A protein that binds single-stranded DNA poses a mixed chemical problem. On this target, the ssDNA binding protein from Caudoviricetes, the site runs across loops and helices where aromatic rings lie among charged side chains and exposed backbone. A binder has to cover the greasy patches while accommodating the polar groups between them.

Target sequence: MEKLSFTGHRPQYLGGFSPEAKRRLYTFAHRRLLRLETDTEIWVGCALGFDMAIATAAIEQGHRVVSCLPFPGFNKLWKISSVFELDGLLNKSHEVHIVTSKEDWVHMDGQEVFALNKRNHFMVDNTDRLVALCCGAPSGTQNCIDYAYKNGKSIEHWWKDWQRFNERNKIKARK

The starting design, a 66-residue minibinder: MNLNGYKVRHEGKTYYVKEAEIDREPSEYGPQTVIALYARDEENRRVELNIFIERGELIVLVHDLD

Folding the sequences together gives this model.
């Protein structure tokens, strides 16, 4: 069945790090995923923000989730609650890949961009299309979008849907 | 971390800081640290300021929480 990769912004571009912002992003992801067939396989990069919201919602909806980590220990500086959340998601994932091995990663100071890009390319190469939550500014998400386009993968953009979702919820909350 | 009594001025507005968090992870621009300041604006509304460096620029984003 169809395999989809997801890429998107980190929390500072999606309303911040608060429980309120996290809940809002999760609700958006959950609603958008309901539009997909349940046998759609969901691939995520496990970064804070959009990736985590998609993984959480996809698992709750019964999708197969494939988690792609850029290198061992990438989240060593995360706050503990986020570390525990990811561990739970990884335990429920259908597959977990660590795209850059420990041997290749050791002492890669300043090399994080290559490992992140390698993870994104691995996801795009192994899936049918890309879903992106990106405002269009230069970014690693835009780099992933450019890679998918170059390699003939269709791209579905959710940024306008995100803006519309936030507009609607503001109006409802104020009424 | 409790930061009561501290103020941040940004784009002509004053924010009265209550608490801070630090989030750090790898990014396309190397390791990225984001400071999240939980504050009140001049109308006592809850806001979150995110402060980080990206491509050599200091960026401040303000998010309404109310």
């Amino acid at each position: 069945m169809e395999k989809l990769s997801f890429t998107g912004h980190r929390p500072q571009y999606l309303g911040g790090f608060s429980p309120e912002a996290k809940r809002r992003l999760y609700t958006f992801a959950h609603r958008r995923l309901l539009r997909l067939e349940t046998d759609t396989e969901i691939w995520v990069g496990c970064a804070l923000g959009f990736d985590m919201a998609i993984a959480t919602a996809a698992i709750e909806q019964g999708h197969r989730v494939v988690s792609c980590l850029p290198f061992p220990g990438f989240n060593k500086l995360w706050k503990i609650s986020s570390v525990f959340e990811l561990d739970g998601l990884l335990n429920k994932s259908h597959e977990v890949h660590i795209v850059t091995s420990k041997e290749d990663w050791v002492h890669m100071d300043g090399q994080e961009v290559f490992a992140l890009n390698k993870r994104n390319h691995f996801m795009v190469d192994n899936t049918d299309r890309l879903v992106a939550l990106c405002c269009g500014a230069p970014s690693g998400t835009q780099n992933c979008i450019d890679y998918a386009y170059k390699n003939g993968k269709s791209i579905e953009h959710w940024w306008k849907d995100w803006q519309r979702f936030n507009e609607r919820n503001k109006i409802k909350a104020r009424k | 971390m409790n930061l009561n009594g501290y103020k941040v001025r940004h784009e002509g507005k004053t924010y009265y800081v209550k608490e801070a968090e630090i989030d750090r992870e790898p990014s396309e621009y190397g390791p990225q640290t984001v400071i999240a300041l939980y504050a009140r604006d001049e109308e006592n509304r809850r806001v979150e300021l995110n402060i980080f460096i990206e491509r050599g620029e200091l960026i401040v984003l303000v998010h309404d929480l109310d």

All structures and binding outcomes here are computed rather than measured. Each variant is compared with the parent sequence, meaning the best design up to that point.

Suppose we introduce R24M+E48F. What happens to binding?

Result: Predicted binding decreases sharply. In the parent sequence, Arg24 rests on target Leu77, while Glu48 hydrogen-bonds to the backbone of target Phe17 and Ser18. Phenylalanine cannot make those bonds, a plausible cause, but the variant has no reliable modelled placement and neither change can be singled out.

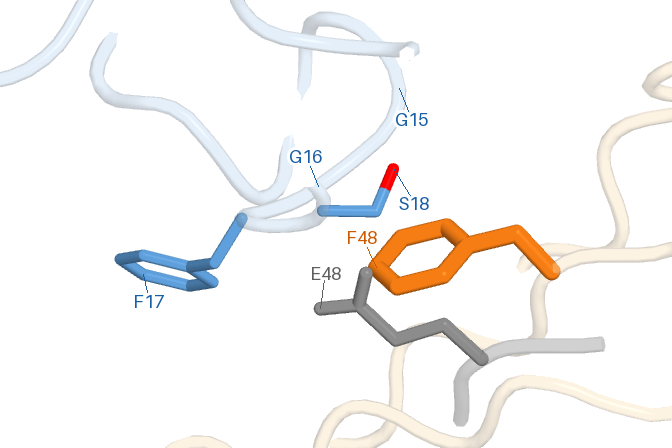
E48F beside target Gly16, Phe17 and Ser18, with the old side chain gray, the new one orange and target residues blue. Dashes in these pictures mark polar contacts in a single prediction; the description keeps to bonds found in a majority of the models.

Is the D23H variant likely to gain or lose affinity?

Result: Likely to gain affinity. Histidine lies against target Phe17, as aspartate does, and its ring may suit that aromatic neighbor better than a carboxylate. Elsewhere, binder Glu28 gains a salt bridge to target Arg10, while binder Glu48 stops packing against target Phe17. D23H is carried forward.

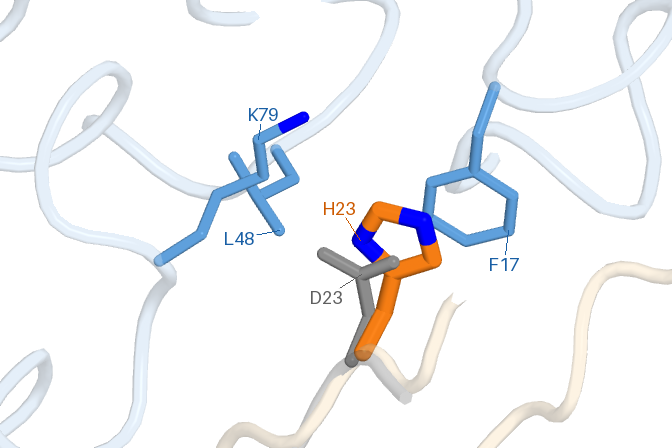
D23H with target Phe17, Leu48 and Lys79.

Is it true that R45I+R46Q would leave binding unaffected?

Result: Yes, predicted binding is essentially unaffected. Binder Arg45 sits near the like charge of target Arg174, and binder Arg46 forms a salt bridge with target Glu20. Neither replacement keeps a steady contact, so a lost repulsion may offset a lost attraction. Variants that only tie are not carried forward.

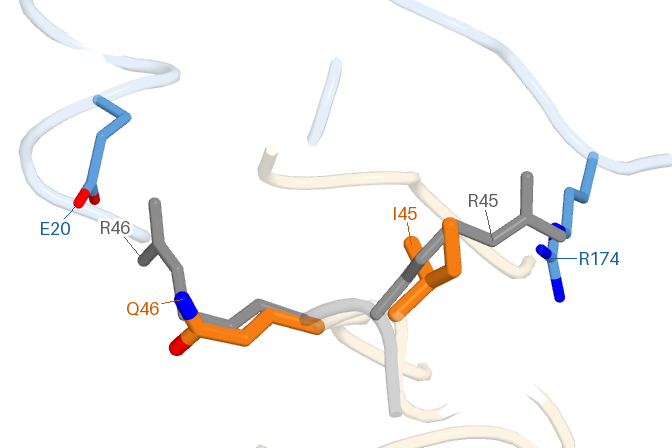
R45I+R46Q with target Glu20 and Arg174.

Is binding worse or better with P26E+E54M?

Result: Neither; predicted binding is about the same. Binder Glu26 keeps proline's backbone hydrogen bond to target Arg10, but leaves target Phe71 and Phe74 and brings a like charge near target Glu112. Binder Met54 gives up the hydrogen bond to target Tyr13. The contacts do not explain why these losses cost so little.

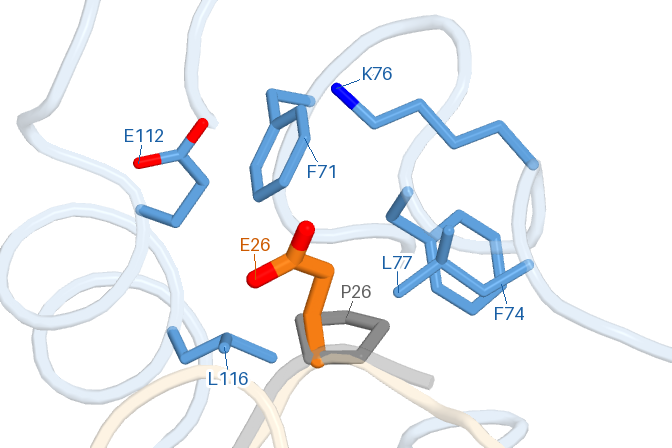
P26E with target Phe71, Phe74 and Glu112.

What happens to binding if we introduce S27T+L65I?

Result: Predicted binding increases. Where binder Ser27 only grazes the target, threonine settles against target Arg10. Binder Ile65 keeps leucine's contact with target Ser18, reaches target Glu20 and hydrogen-bonds through its backbone to target Arg24. These beta-branched residues may steady their loops, though their contributions cannot be separated. Both join D23H in the parent sequence.

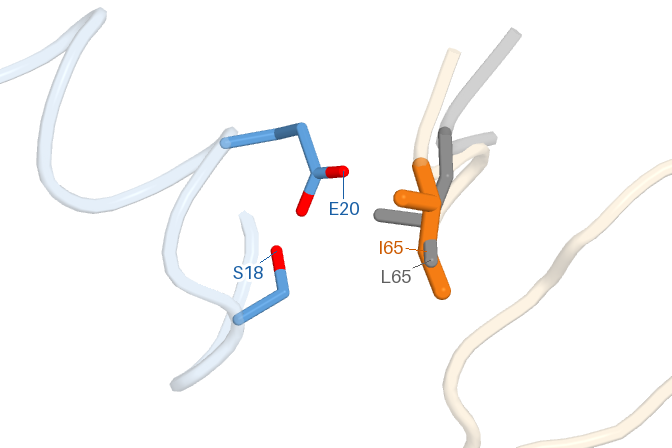
L65I with target Ser18 and Glu20.

Should we expect Q32K+E48Y to gain or lose affinity?

Result: Likely to lose a great deal. Binder Lys32 lacks glutamine's hydrogen bond to target Gln12. Binder Tyr48 touches target Ser18 but forfeits glutamate's bonds to the backbone of that loop. Both aromatic replacements at position 48 accompany large losses, suggesting that the loop prefers a slimmer hydrogen-bond acceptor, although neither is tested alone.

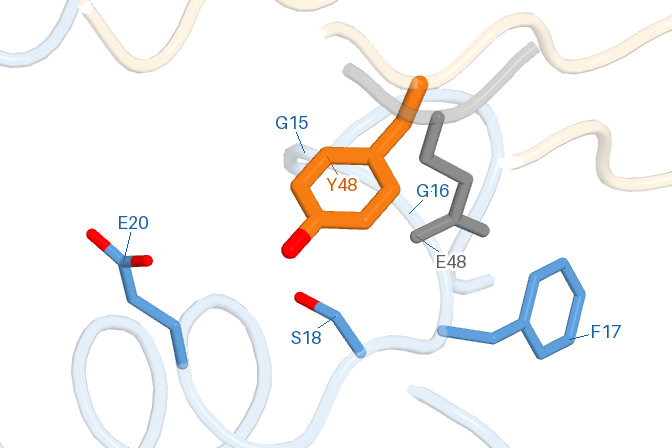
E48Y with target Gly16, Phe17 and Ser18.

Would E54M alone leave binding unaffected?

Result: Yes, essentially unaffected in the prediction. Methionine loses glutamate's hydrogen bond and packing with target Tyr13 and only brushes target Pro138. Meanwhile, binder Glu28 pairs with target Arg119 and binder Tyr29 bonds to target Asn143, so the lost contact may be dispensable or compensated.

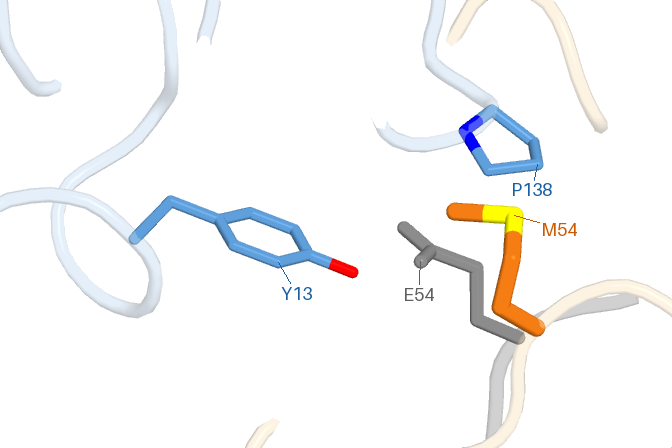
E54M with target Tyr13 and Pro138.

Does G30A+L61I make binding worse or better?

Result: Neither; modelled binding holds. Binder Ala30, like glycine, hardly reaches target Val113, and binder Ile61 takes over leucine's contact with target Tyr13. These conservative changes appear to offer the target much the same surface.

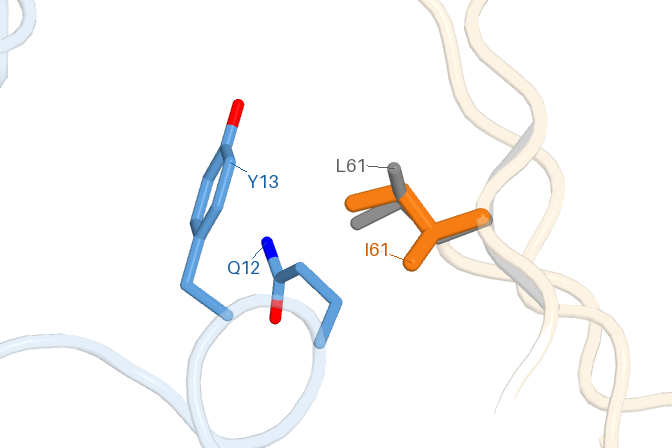
L61I with target Gln12 and Tyr13.

Suppose we introduce P31A. How does binding respond?

Result: Predicted binding stays put. Proline and alanine both just skim target Glu112 from the binder's third strand. The proline ring therefore seems to contribute little, through either contact or rigidity.

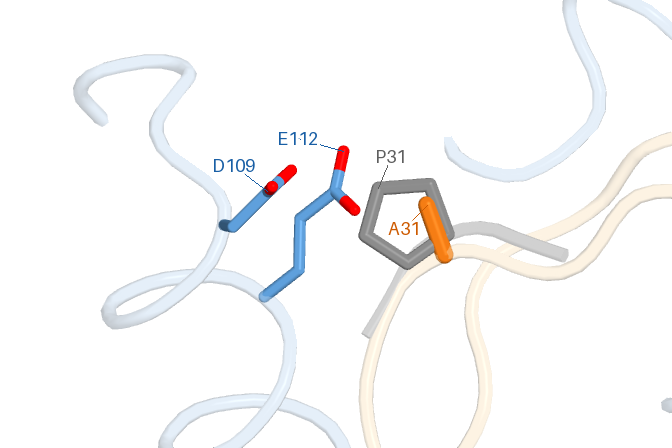
P31A with target Asp109 and Glu112.

Is E28Y+P31I likely to gain or lose affinity?

Result: Likely neither; affinity probably holds. Replacing binder Glu28 removes a salt bridge to target Arg10 and a hydrogen bond to target Asn120. Tyrosine instead bonds to target Asn143 and leans on target Val113, while binder Ile31 meets target Leu77 and Glu112. The new contacts may make up for the old.

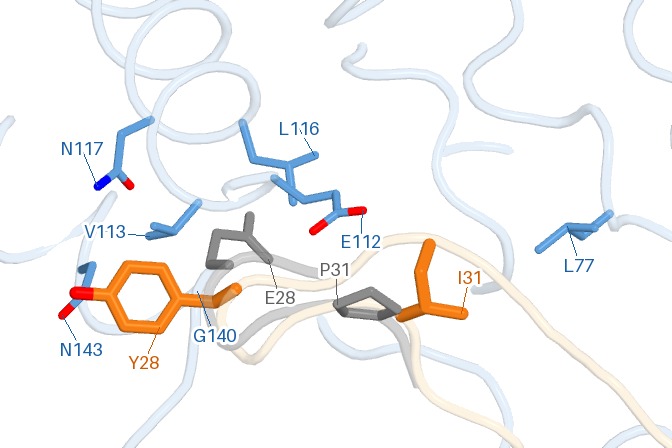
E28Y+P31I with target Leu77, Glu112, Val113 and Asn143.

Is it true that I59Y+H63Y would leave binding as it is?

Result: Yes, computed binding is essentially unaffected. Binder position 59 stays at the fringe of the interface. Binder Tyr63 reproduces histidine's hydrogen bond to the backbone of target Gln12 and its fit against target Gly15 and Gly16, so either polar ring seems to serve.

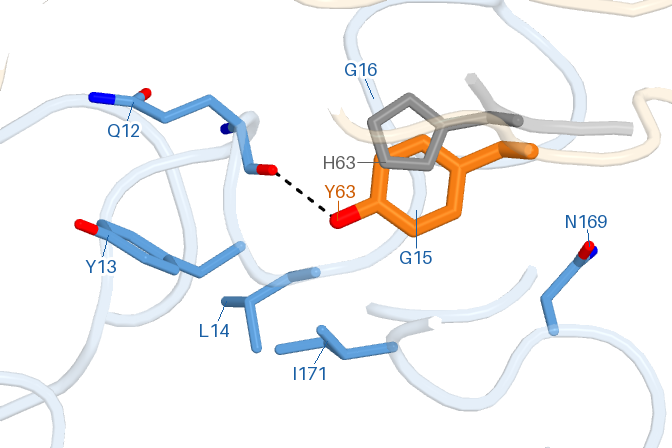
H63Y with target Gln12, Gly15 and Gly16.

Is binding worse or better with R55E?

Result: Neither; predicted binding is about unchanged. Arginine and glutamate both lie against target Pro138 from this binder loop. Proline offers no charged partner, which may be why reversing the charge matters so little.

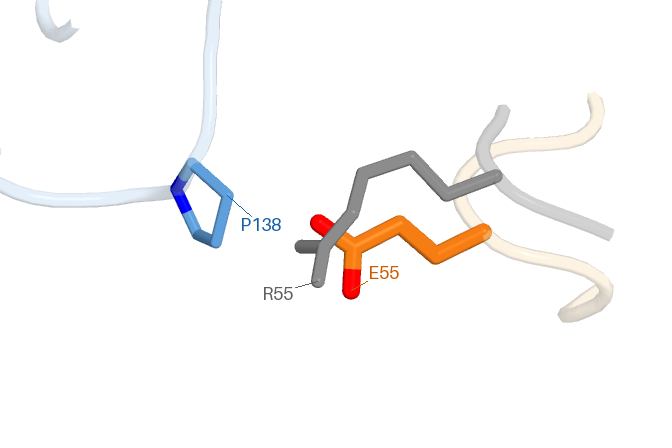
R55E with target Pro138.

What happens to binding when we introduce E28M+G30Y?

Result: Predicted binding decreases. Binder Met28 touches target Val113, Asn117 and Gly140 but loses glutamate's polar links to target Arg10 and Asn120. Binder Tyr30 finds no lasting partner, and binder Thr27 comes away from target Arg10. Lost polar contacts, lost glycine flexibility or both could be responsible.

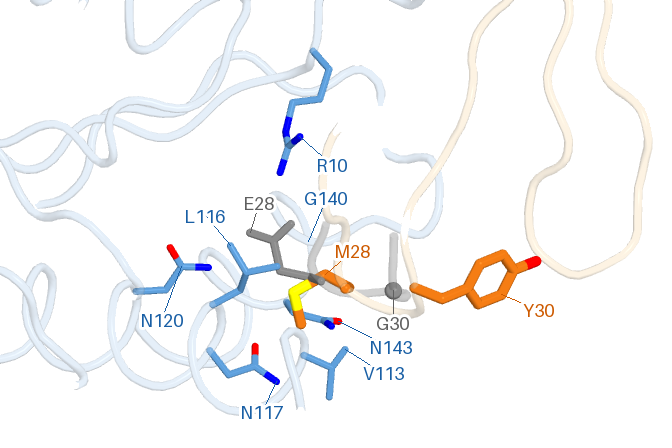
E28M+G30Y with target Arg10, Val113, Asn117 and Asn120.

Would Y29D+P31I be expected to gain or lose affinity?

Result: Likely neither. Binder Tyr29 lies along target Pro138 and Ser139 and bonds to the latter's backbone, whereas aspartate makes only glancing contact. Binder Ile31 meets target Glu112, and binder Arg55 gains a hydrogen bond to the backbone of target Pro138, possibly in compensation.

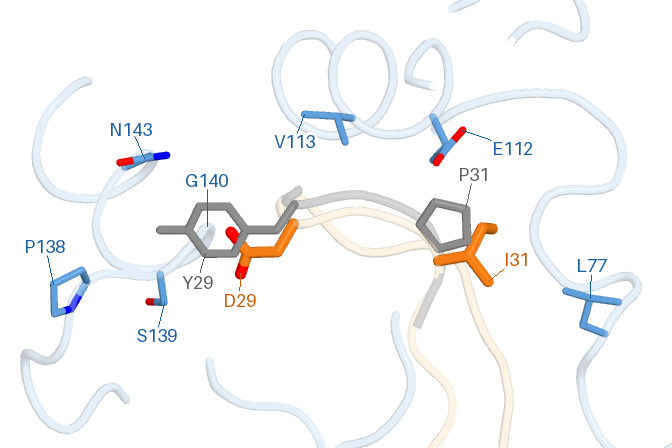
Y29D+P31I with target Glu112, Pro138 and Ser139.

Is it true that H23V+R24W would leave binding unaffected?

Result: Yes, essentially so in the prediction. Binder Val23 keeps the contact with target Phe17 but not with target Lys79, and binder Trp24 rests on target Leu77 as arginine does. This fits the idea that position 23 needs no ring, though the accompanying change could mask a cost.

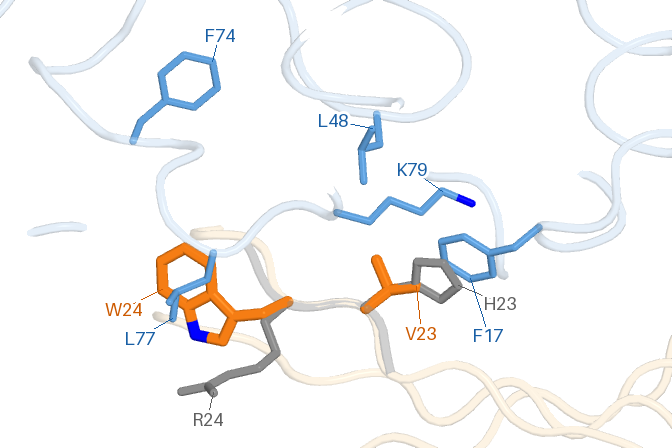
H23V+R24W with target Phe17, Leu77 and Lys79.

Does E28W+R46H make binding worse or better?

Result: Worse, as modelled. Binder Trp28 hydrogen-bonds to target Asn117 but loses the links to target Arg10 and Asn120. Binder His46 drops the salt bridge to target Glu20. Losing that bridge is tolerated in R45I+R46Q, which points toward position 28 without isolating it.

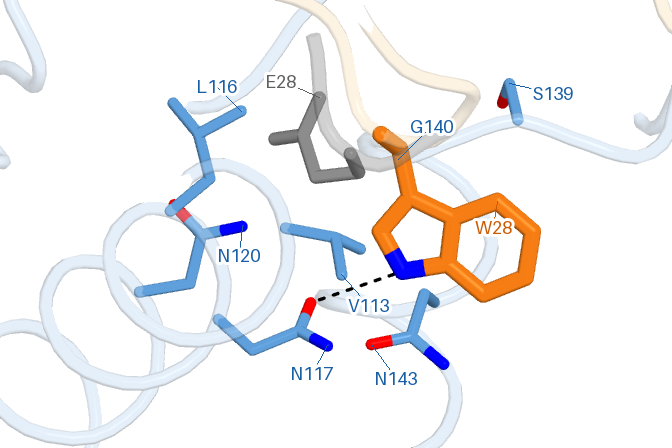
E28W with target Val113, Asn117, Asn120 and Asn143.

Suppose we introduce E25Q+E28K. What happens to binding?

Result: Predicted binding decreases. In the parent sequence, both glutamates form salt bridges with target Arg10. Binder Gln25 still hydrogen-bonds to it, and also to target Gln12, but carries no charge, while binder Lys28 touches only target Val113. Removing the negative charge around the arginine is a likely cause.

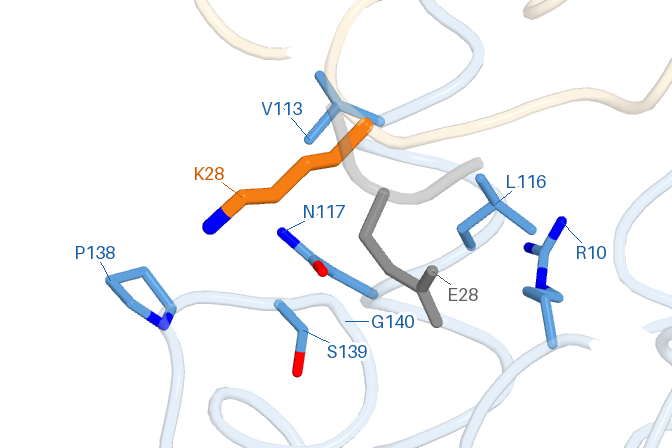
E28K with target Arg10, Val113 and Asn117.

Is R55W likely to gain or lose affinity?

Result: Likely neither; affinity probably holds. Tryptophan only brushes target Pro138, where arginine sits closer. Together with R55E, this suggests that the target asks little of binder position 55.

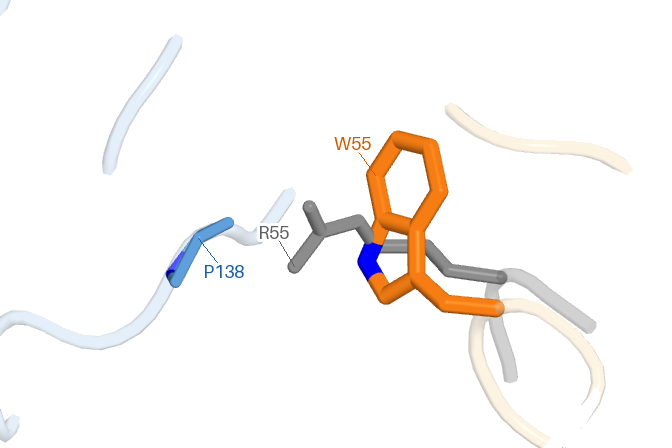
R55W with target Pro138.

The best design overall is D23H+S27T+L65I. It is predicted to bind far better than the start, and its interface is modelled with confidence.

Final sequence: MNLNGYKVRHEGKTYYVKEAEIHREPTEYGPQTVIALYARDEENRRVELNIFIERGELIVLVHDID

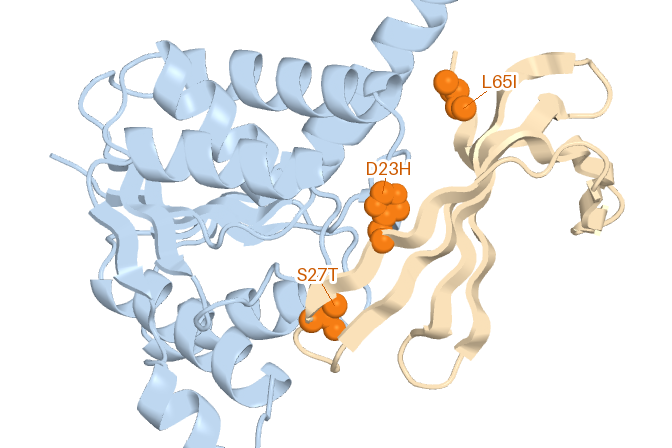
The whole final complex, with the target pale blue, the binder pale orange and the side chains that differ from the start as orange spheres.

The predictions favor a binder that brings acidic side chains to two parts of this site. Binder Glu48 bonds to the backbone of target Phe17 and Ser18, and binder Glu25 and Glu28 pair with target Arg10. The evidence comes from combined changes, but it argues against aromatic residues at position 48 and against removing both acids near the arginine. At position 28, variants with methionine, tryptophan or lysine fare worse, and tyrosine, alongside P31I, only ties.

Around these polar contacts, the predictions favor histidine over aspartate at binder position 23, against target Phe17, and the combination of binder Thr27 and Ile65 in the loops. Histidine or tyrosine suits binder position 63, over target Gly15 and Gly16. Binder positions 31, 54 and 55 accept the replacements tested with little predicted effect, so they offer room for variation while the acidic contacts stay in place.